Side chain replacements in a minibinder against lipid A deacylase

The target was lipid A deacylase from Betaproteobacteria: MDKNIAASFAAAAMLAAAQPAGAVDGVSFEIGTGDATDMARAGVQWKWKSRWFDTGNWHLGGYWELSAGYWKGNGSAGGNTSLVDLGLTPVFRLQQTSLSSVSPYLEAAIGFHYLSRKRIHSGKSFGTNFNFGDHIGAGIRFGDRGRYDLGVRVQHLSNGGIKDPNPGIEFAQLRFQVHFD

The starting design was a minibinder of 68 residues: LKELVRAIKATIRAEAKAQGKPNSPETKELLDDLEIFAAAYKRKKELVGKAAAGTITPDEMQELIALF

Predicted starting complex, target first:
Amino acid sequence: MDKNIAASFAAAAMLAAAQPAGAVDGVSFEIGTGDATDMARAGVQWKWKSRWFDTGNWHLGGYWELSAGYWKGNGSAGGNTSLVDLGLTPVFRLQQTSLSSVSPYLEAAIGFHYLSRKRIHSGKSFGTNFNFGDHIGAGIRFGDRGRYDLGVRVQHLSNGGIKDPNPGIEFAQLRFQVHFD
Amino acid sequence: LKELVRAIKATIRAEAKAQGKPNSPETKELLDDLEIFAAAYKRKKELVGKAAAGTITPDEMQELIALF
């Protein structure tokens, strides 16, 4: 499937799914590498209003992230190509509640991803365009009211074995976000 | 989840029709794959919820591991 066609399909679907969310609460950029593949991703976020397990010092909250990513294979065995990765991910974040200084967090997610191609290089072909995007991450918020967010993620993408082949791919990622009031 | 899947299906069908391929094998495969993946996504979320709540059974834990 052509990249432009896949981007149109997933972008339209993600915009339709995001309609109840309202105004965007942040924008992010991340870069990463793993399994002979480099990637970049841009995202927009909508924060959930609910908080859980609020101790006064920490709370569990979360956000929806709508993302567009780009992967480029760089394996020595050849077959290297590129693809667009469109994702919609509910992220659960355990956040230090005070944002008056440097405020750490941990997060975890199970994302819904569409890959515009099923292959990134000779060693990684996927049976489906639809894949989970699971990650754990940690980072800090800082600046005025925690405006800035710098973090790391480890992400595993696979189709969960629903269709062969399913080799999985892992990325280590560095992420930066600007939070809007 | 169900609204997302409906929107993605509608988008897939609309793009296939615009390209003169509304009933192509490629379009059908994509729609079928979406259905199977959406069901797996729903099940994985359910099992993760059970694990977090401490109500997951050993068989369910094995099922969850297989979805990674």
């Amino acid at each position: 499937m052509d990249k432009n066609i896949a981007a149109s399909f997933a972008a339209a679907a993600m915009l339709a799914a995001a309609q109840p969310a309202g105004a965007v609460d942040g924008v992010s950029f991340e870069i990463g590498t793993g399994d002979a593949t480099d990637m970049a991703r841009a995202g927009v976020q909508w924060k959930w209003k609910s908080r859980w397990f609020d101790t006064g010092n920490w709370h569990l909250g979360g956000y929806w992230e709508l993302s567009a990513g780009y992967w480029k294979g760089n394996g020595s065995a050849g077959g290297n190509t590129s693809l667009v990765d469109l994702g919609l991910t509910p992220v659960f974040r355990l956040q230090q509640t005070s944002l008056s200084s440097v405020s750490p967090y941990l997060e975890a997610a199970i994302g819904f991803h569409y890959l515009s191609r099923k292959r990134i290089h000779s060693g990684k072909s996927f049976g489906t365009n639809f894949n989970f995007g699971d990650h754990i991450g940690a980072g800090i918020r800082f600046g005025d009211r925690g405006r800035y967010d710098l973090g790391v993620r480890v992400q595993h993408l696979s189709n969960g074995g629903i269709k062969d082949p399913n080799p999985g791919i892992e990325f280590a990622q560095l992420r930066f976000q600007v939070h809007f009031d | 989840l169900k609204e997302l899947v409906r929107a993605i299906k509608a988008t897939i069908r609309a793009e296939a029709k615009a390209q003169g391929k509304p009933n192509s094998p490629e379009t059908k495969e994509l729609l079928d794959d979406l259905e199977i993946f959406a069901a797996a996504y729903k099940r994985k979320k359910e099992l993760v919820g059970k694990a977090a709540a401490g109500t997951i059974t050993p068989d369910e834990m094995q099922e969850l591991i297989a979805l990674f």

The site lay across the target's strands and an adjoining loop region. Target Ile110, Phe112, Phe130, Phe132 and Ile162 formed a hydrophobic surface, with the charged Asp134 and Lys163 nearby. The binder met it mainly through its second helix, with help from the first helix and both chain ends. All structures and outcomes here came from a prediction model, and real binding may differ. Each candidate was made from, and compared with, the best design so far, called the incumbent.

The first candidate changed glutamine 19 to asparagine in the first helix and leucine 30 to glutamate in the second. Predicted binding was greatly reduced, and the binder could not be placed reliably. Gln19 had no lasting target contact, whereas Leu30 had rested against target Asn129 and Phe130. Putting a carboxylate against an aromatic face was the likelier problem, although neither replacement was tested alone.

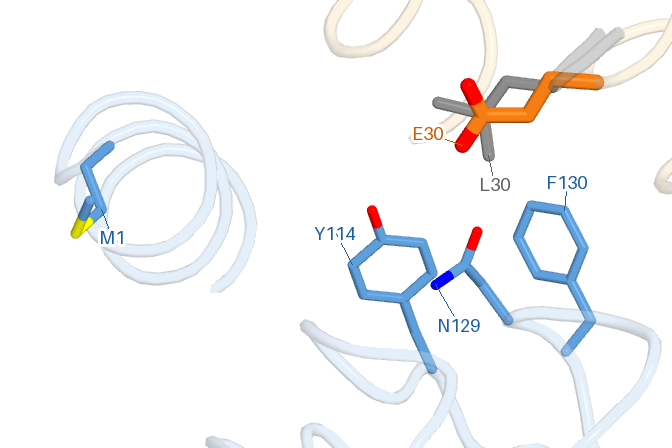
Leucine 30 to glutamate, with the old side chain in gray, the new in orange, and target residues including Asn129 and Phe130 in blue. Here and below, any dashes link polar atoms that lie close in one sampled model; a bond that most other predictions lack is treated as absent in the text.

Changing glutamate 29 to tyrosine, in the second helix, gave a candidate expected to be a weaker binder. Glu29 had formed a salt bridge with target Lys163, and the neutral tyrosine found no steady partner. Binder Leu34 gained a contact with target Phe112, which apparently did not make up for the lost charge pair.

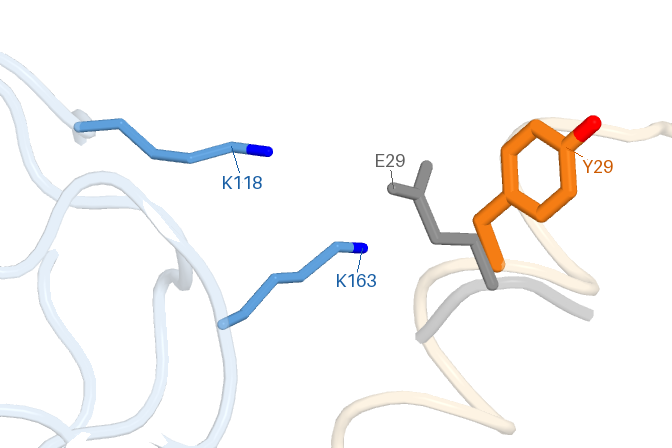
Glutamate 29 to tyrosine, beside target Lys118 and Lys163.

Next came two replacements in the first helix, threonine 11 to isoleucine and glutamate 15 to tyrosine. Predicted binding improved. Thr11 had only grazed target Ser8, but Ile11 settled against target Ala11, Met14 and Leu15. Tyr15 reached target Ala7, where the glutamate had lacked a partner. Less polar side chains plausibly suited this hydrophobic stretch near the target's N terminus, though the credit could not be divided between them. The candidate became the incumbent.

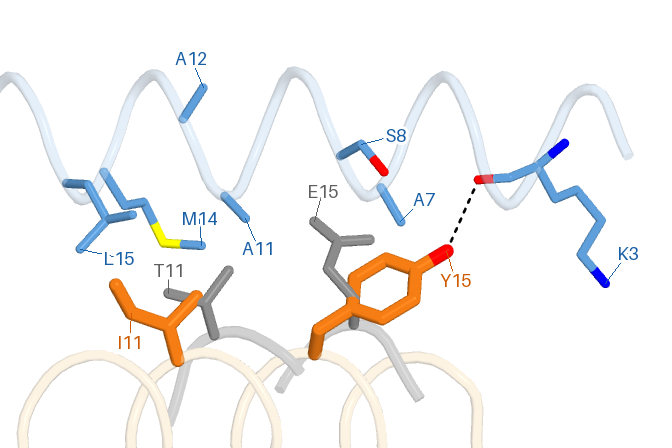
Threonine 11 to isoleucine and glutamate 15 to tyrosine, with target residues including Ala7, Ala11, Met14 and Leu15.

At the binder's C terminus, leucine 67 to valine was paired with phenylalanine 68 to glutamate. The pair was far inferior by the score and left the binding position uncertain. Leu67 had only brushed target Phe132, Ser158 and Gly160, while Phe68 had lain against target Asp134. A glutamate there may have been repelled by the aspartate, and the β-branched valine may also have suited the third helix poorly.

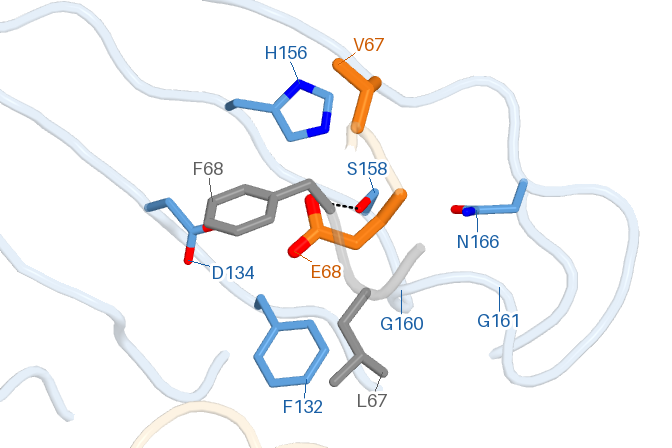
Leucine 67 to valine and phenylalanine 68 to glutamate, near target Phe132, Asp134 and Ser158.

Replacement of a single second-helix residue, lysine 45 to tryptophan, was predicted to stabilize the complex. The lysine had made no persistent contact, whereas the indole covered Pro90, Phe92 and Ile110 on the target's strands. Binder Val48 lost its contact with target Ile110, but the broad ring probably buried enough additional hydrophobic surface to outweigh that. Trp45 was carried forward.

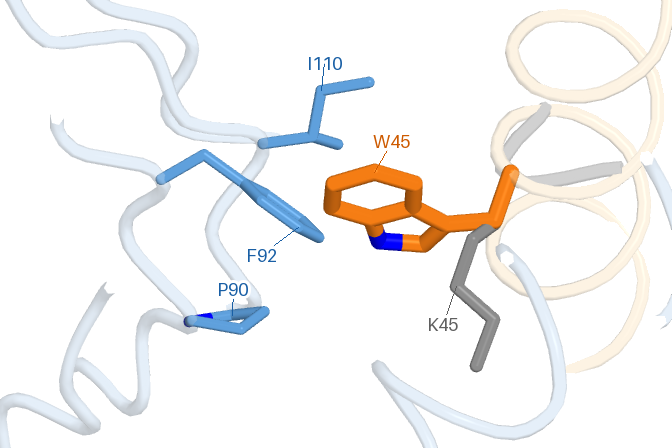
Lysine 45 to tryptophan, with target Pro90, Phe92 and Ile110 and the old binder overlaid on the new pose.

One candidate combined alanine 40 to phenylalanine, threonine 55 to lysine and leucine 67 to threonine. It was expected to be a much weaker binder. In the second helix, Ala40 had skimmed target Phe132 and Ile162, and Phe40 made fuller contact with the latter. Loop position 55 stayed unengaged, and Thr67 touched the target as lightly as leucine had. These contacts did not explain the drop.

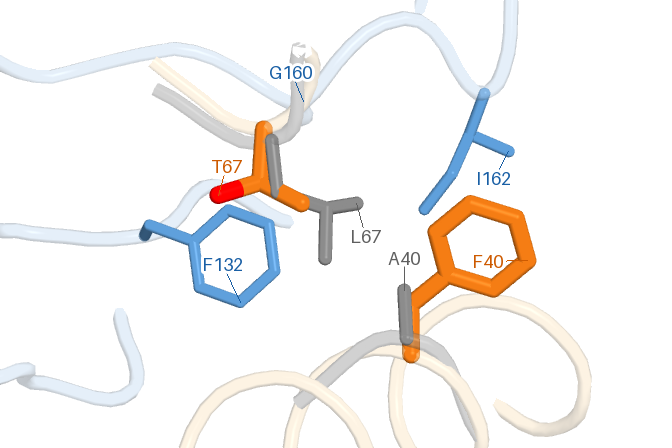
Alanine 40 to phenylalanine and leucine 67 to threonine, with target Phe132, Gly160 and Ile162.

With phenylalanine 37 to leucine, in the middle of the second helix, predicted binding fell sharply. Phe37 had sat among target Phe112, Phe130, Asn131, Phe132 and Ile162. Leucine reached all of these and Asn159 too, but binder Leu1 and Ile8 both lost touch with target Phe112. A flat ring probably filled the space among three target phenylalanines better than a smaller, branched side chain with much the same neighbours.

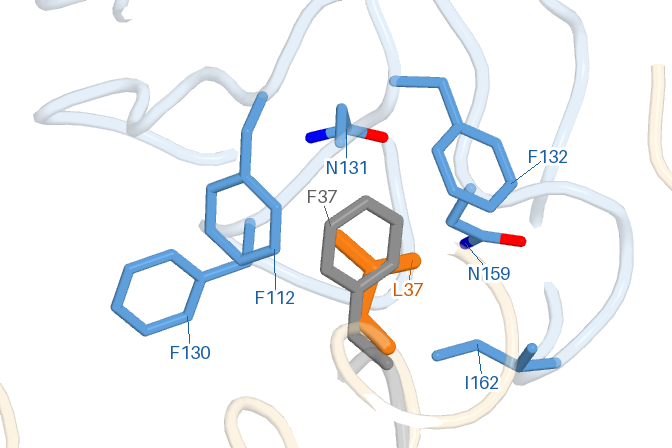
Phenylalanine 37 to leucine, overlaid among target residues including Phe112, Phe130, Phe132 and Asn159.

Leucine 1 to phenylalanine, phenylalanine 37 to alanine and alanine 40 to leucine were together predicted to destabilize the complex severely. At the N terminus, Phe1 lost the leucine's contact with target Phe112, and Ala37 retained only target Phe112 and Phe130. Leu40 took up target Phe132 and Ile162, and binder Asp33 gained a hydrogen bond to target Thr128. Bulk added one helical turn away seemed no substitute for the central ring, although the three effects could not be separated.

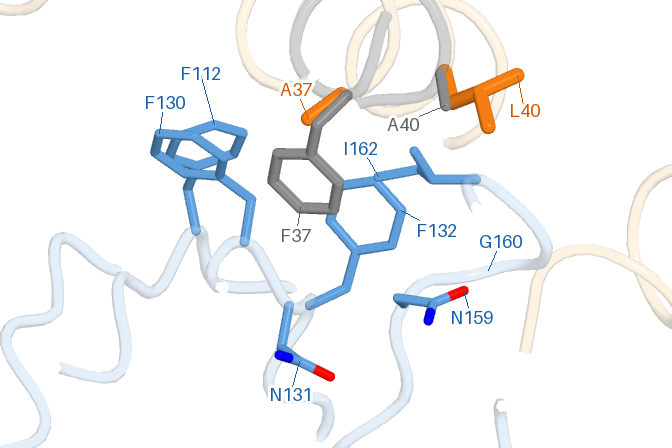
Phenylalanine 37 to alanine and alanine 40 to leucine, facing target Phe112, Phe130, Phe132 and Ile162.

Proline 22 to glutamate, in a loop, and isoleucine 36 to leucine, in the second helix, left predicted binding essentially unchanged. Position 22 had no regular partner before or after, and Leu36 leaned on target Ile162 as its isomer had. The incumbent was kept.

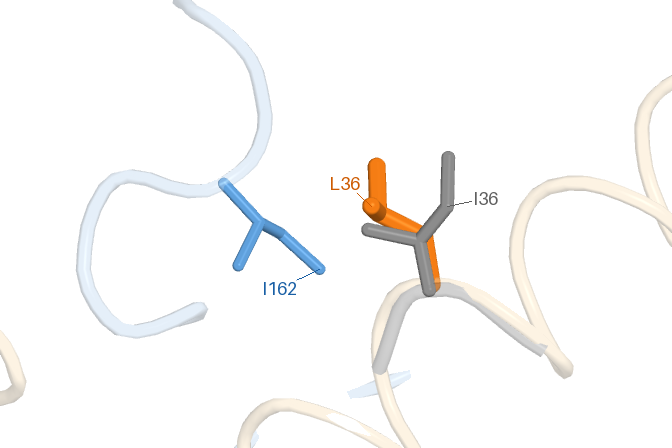
Isoleucine 36 to leucine, next to target Ile162.

Isoleucine 36 to leucine was then tried alone and was about level with the incumbent by the score. The contact with target Ile162 again persisted, suggesting that this loop residue accepted an aliphatic partner with either branching pattern. The replacement was not adopted.

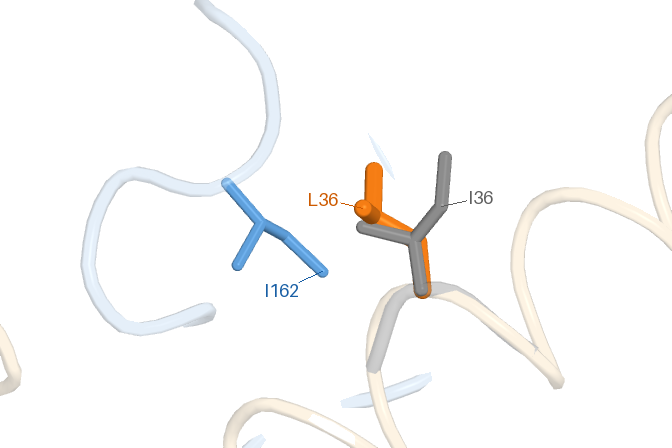
Isoleucine 36 to leucine beside target Ile162, with the old binder superimposed on the new pose.

The candidate carrying phenylalanine 37 to tyrosine was expected to be a far weaker binder. Tyr37 kept the phenylalanine's neighbours and added hydrogen bonds to the backbone of target His113 and Asn131, so the contacts alone did not account for the result. Burying a hydroxyl means stripping away its water and finding room for it, and those costs may have exceeded what the new bonds returned.

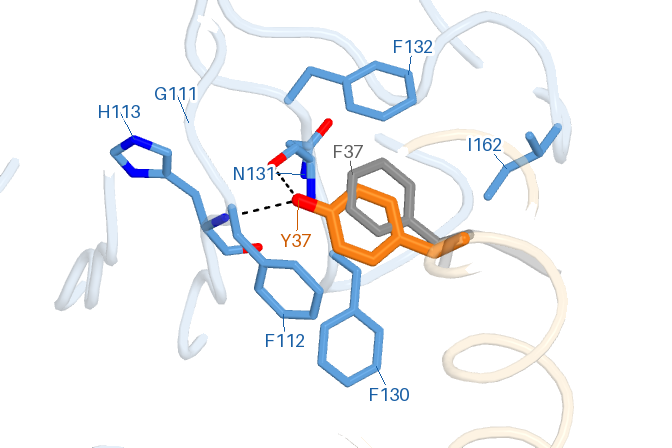
Phenylalanine 37 to tyrosine, overlaid with target residues including Phe112, His113, Asn131 and Phe132.

Another candidate changed leucine 1 to tyrosine, tyrosine 41 to valine and phenylalanine 68 to serine. Predicted binding was heavily reduced. From the second helix, Tyr41 had spanned target Ile110, Gly111, Phe112 and Phe132 and hydrogen bonded to the Ile110 backbone. The short valine reached only Phe132. Tyr1 found no partner, and binder Leu4 and Ile8 came away from target Leu88 and Phe112, although the Ser68 backbone bonded to target Ser158. Losing Tyr41 was the most plausible cause, but no candidate isolated it.

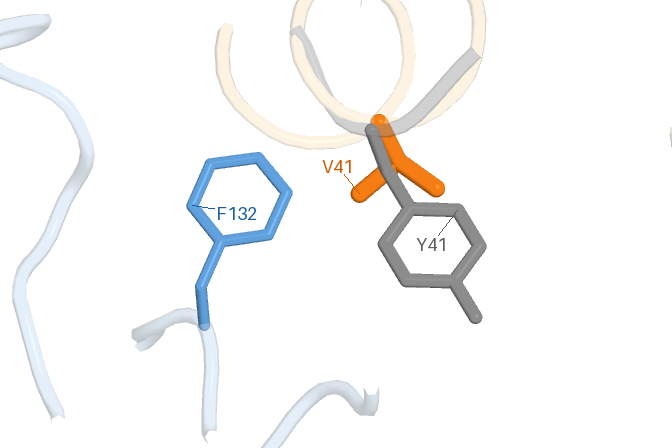
Tyrosine 41 to valine, overlaid beside target Phe132.

On its own, proline 22 to glutamate made no appreciable difference to predicted binding. Neither side chain engaged the target, and the loop apparently tolerated both the charge and the added flexibility. The incumbent stood.

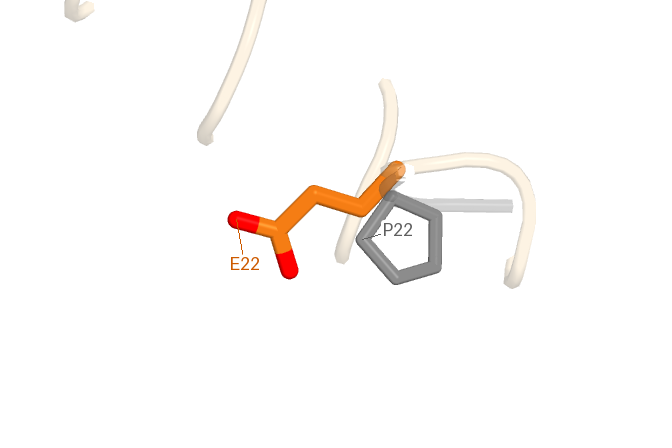
Proline 22 to glutamate in overlay, with no target residue near enough to draw.

Leucine 1 to serine was then combined with proline 22 to glutamate and isoleucine 36 to leucine. This candidate was superior by the score. Ser1 gave up the contact with target Phe112, Glu22 remained free, and Leu36 stayed against target Ile162. At the other end of the chain, the Phe68 backbone gained a hydrogen bond to target Ser158. Because the other two replacements had been neutral separately and together, serine probably made the difference, at least in their company. A small polar residue may suit the start of a helix, but the contacts offered no direct explanation. All three replacements entered the incumbent.

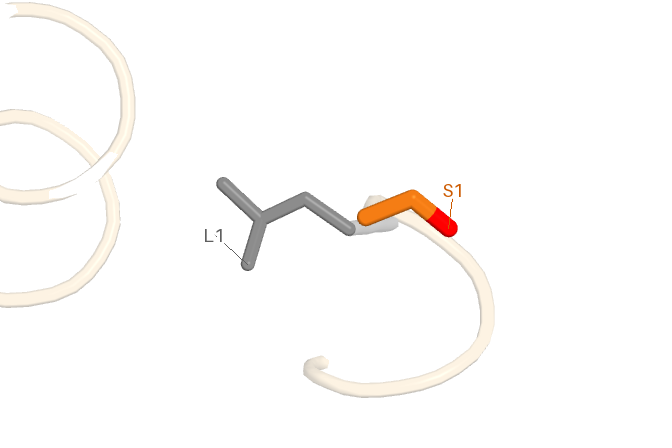
Leucine 1 to serine in overlay, with no target residue within drawing range.

After tyrosine 15 to glycine, in the first helix, predicted binding stayed about the same. In this incumbent Tyr15 no longer held a steady target contact, and Gly15 merely grazed target Phe9. The ring therefore seemed dispensable at this stage, but with nothing gained by removing it, Tyr15 remained.

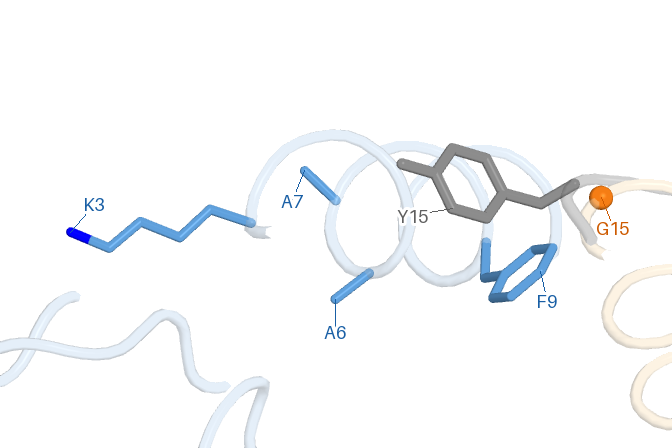
Tyrosine 15 to glycine, near target Lys3, Ala6, Ala7 and Phe9.

Three second-helix replacements came together: leucine 34 to phenylalanine, phenylalanine 37 to threonine and lysine 44 to alanine. They were predicted to destabilize the complex greatly, and no dependable arrangement of the two chains emerged. Leu34 had touched target Phe112 and Phe130, Phe37 had filled the aromatic cluster, and Lys44 had formed a salt bridge with target Asp134. Removing the central ring and a charge pair at once probably left too little to position the helix.

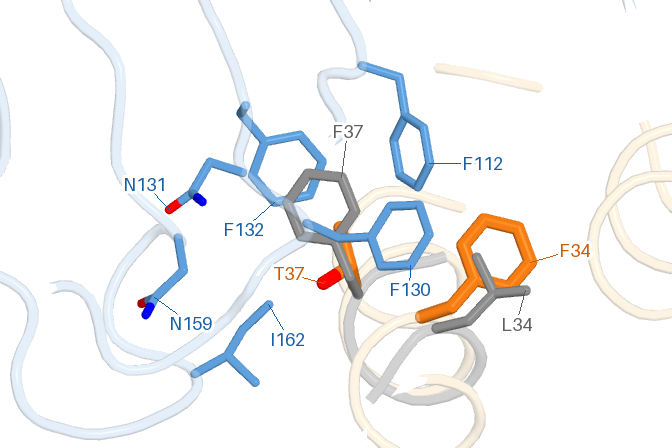
Leucine 34 to phenylalanine and phenylalanine 37 to threonine, with target residues including Phe112, Phe130 and Phe132.

Lysine 44 to isoleucine, as a single replacement, proved far inferior by the score. The lysine had laid its hydrocarbon stem along target Ile110 and Phe132 while its charged tip paired with Asp134. Isoleucine kept only the Phe132 contact. Binder Ala40 gained contacts with target Phe132 and Ile162, and binder Phe68 with target Ile110, but these apparently could not offset the lost reach and salt bridge. Lys44 was retained.

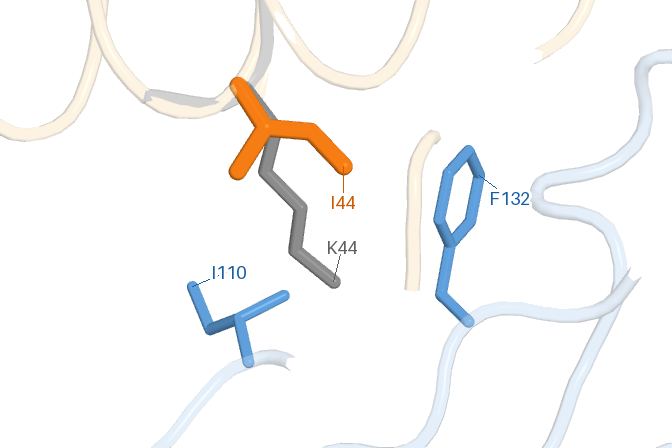
Lysine 44 to isoleucine, overlaid beside target Ile110 and Phe132.

The best design overall was the incumbent carrying Ser1, Ile11, Tyr15, Glu22, Leu36 and Trp45: SKELVRAIKAIIRAYAKAQGKENSPETKELLDDLELFAAAYKRKWELVGKAAAGTITPDEMQELIALF

It was expected to be a much stronger binder than the starting design, and its interface was predicted with confidence.

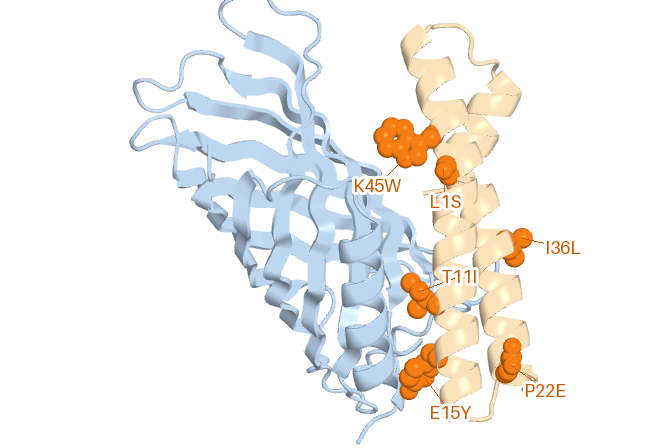
The whole final complex, with the target in pale blue, the binder in pale orange, and side chains that differ from the start as orange spheres.

Against this target, the predictions favored a helix presenting three aromatic side chains. Binder Phe37 occupied the cluster of target Phe112, Phe130 and Phe132, where even leucine and tyrosine fared much worse. Tyr41 combined ring contacts with a hydrogen bond to the target backbone, and Trp45 extended the covered surface to target Pro90 and Phe92. Aliphatic residues at binder positions 4, 8, 30, 34 and 36 surrounded this core, with leucine or isoleucine acceptable at 36, and Phe68 added contacts from the chain end. Ile11 and Tyr15 helped as a pair, although their contacts did not persist in the final interface.

The predictions also favored complementary charges: binder Lys44 for target Asp134, binder Glu29 for target Lys118 and Lys163, and binder Asp33 for target Lys163. Serine appeared to suit position 1, while positions 15 and 22 tolerated change. They disfavored altering Phe37 or trading a salt bridge for hydrophobic bulk and, on the less certain evidence of combined replacements, shortening Tyr41 or putting glutamate at binder position 30 or 68.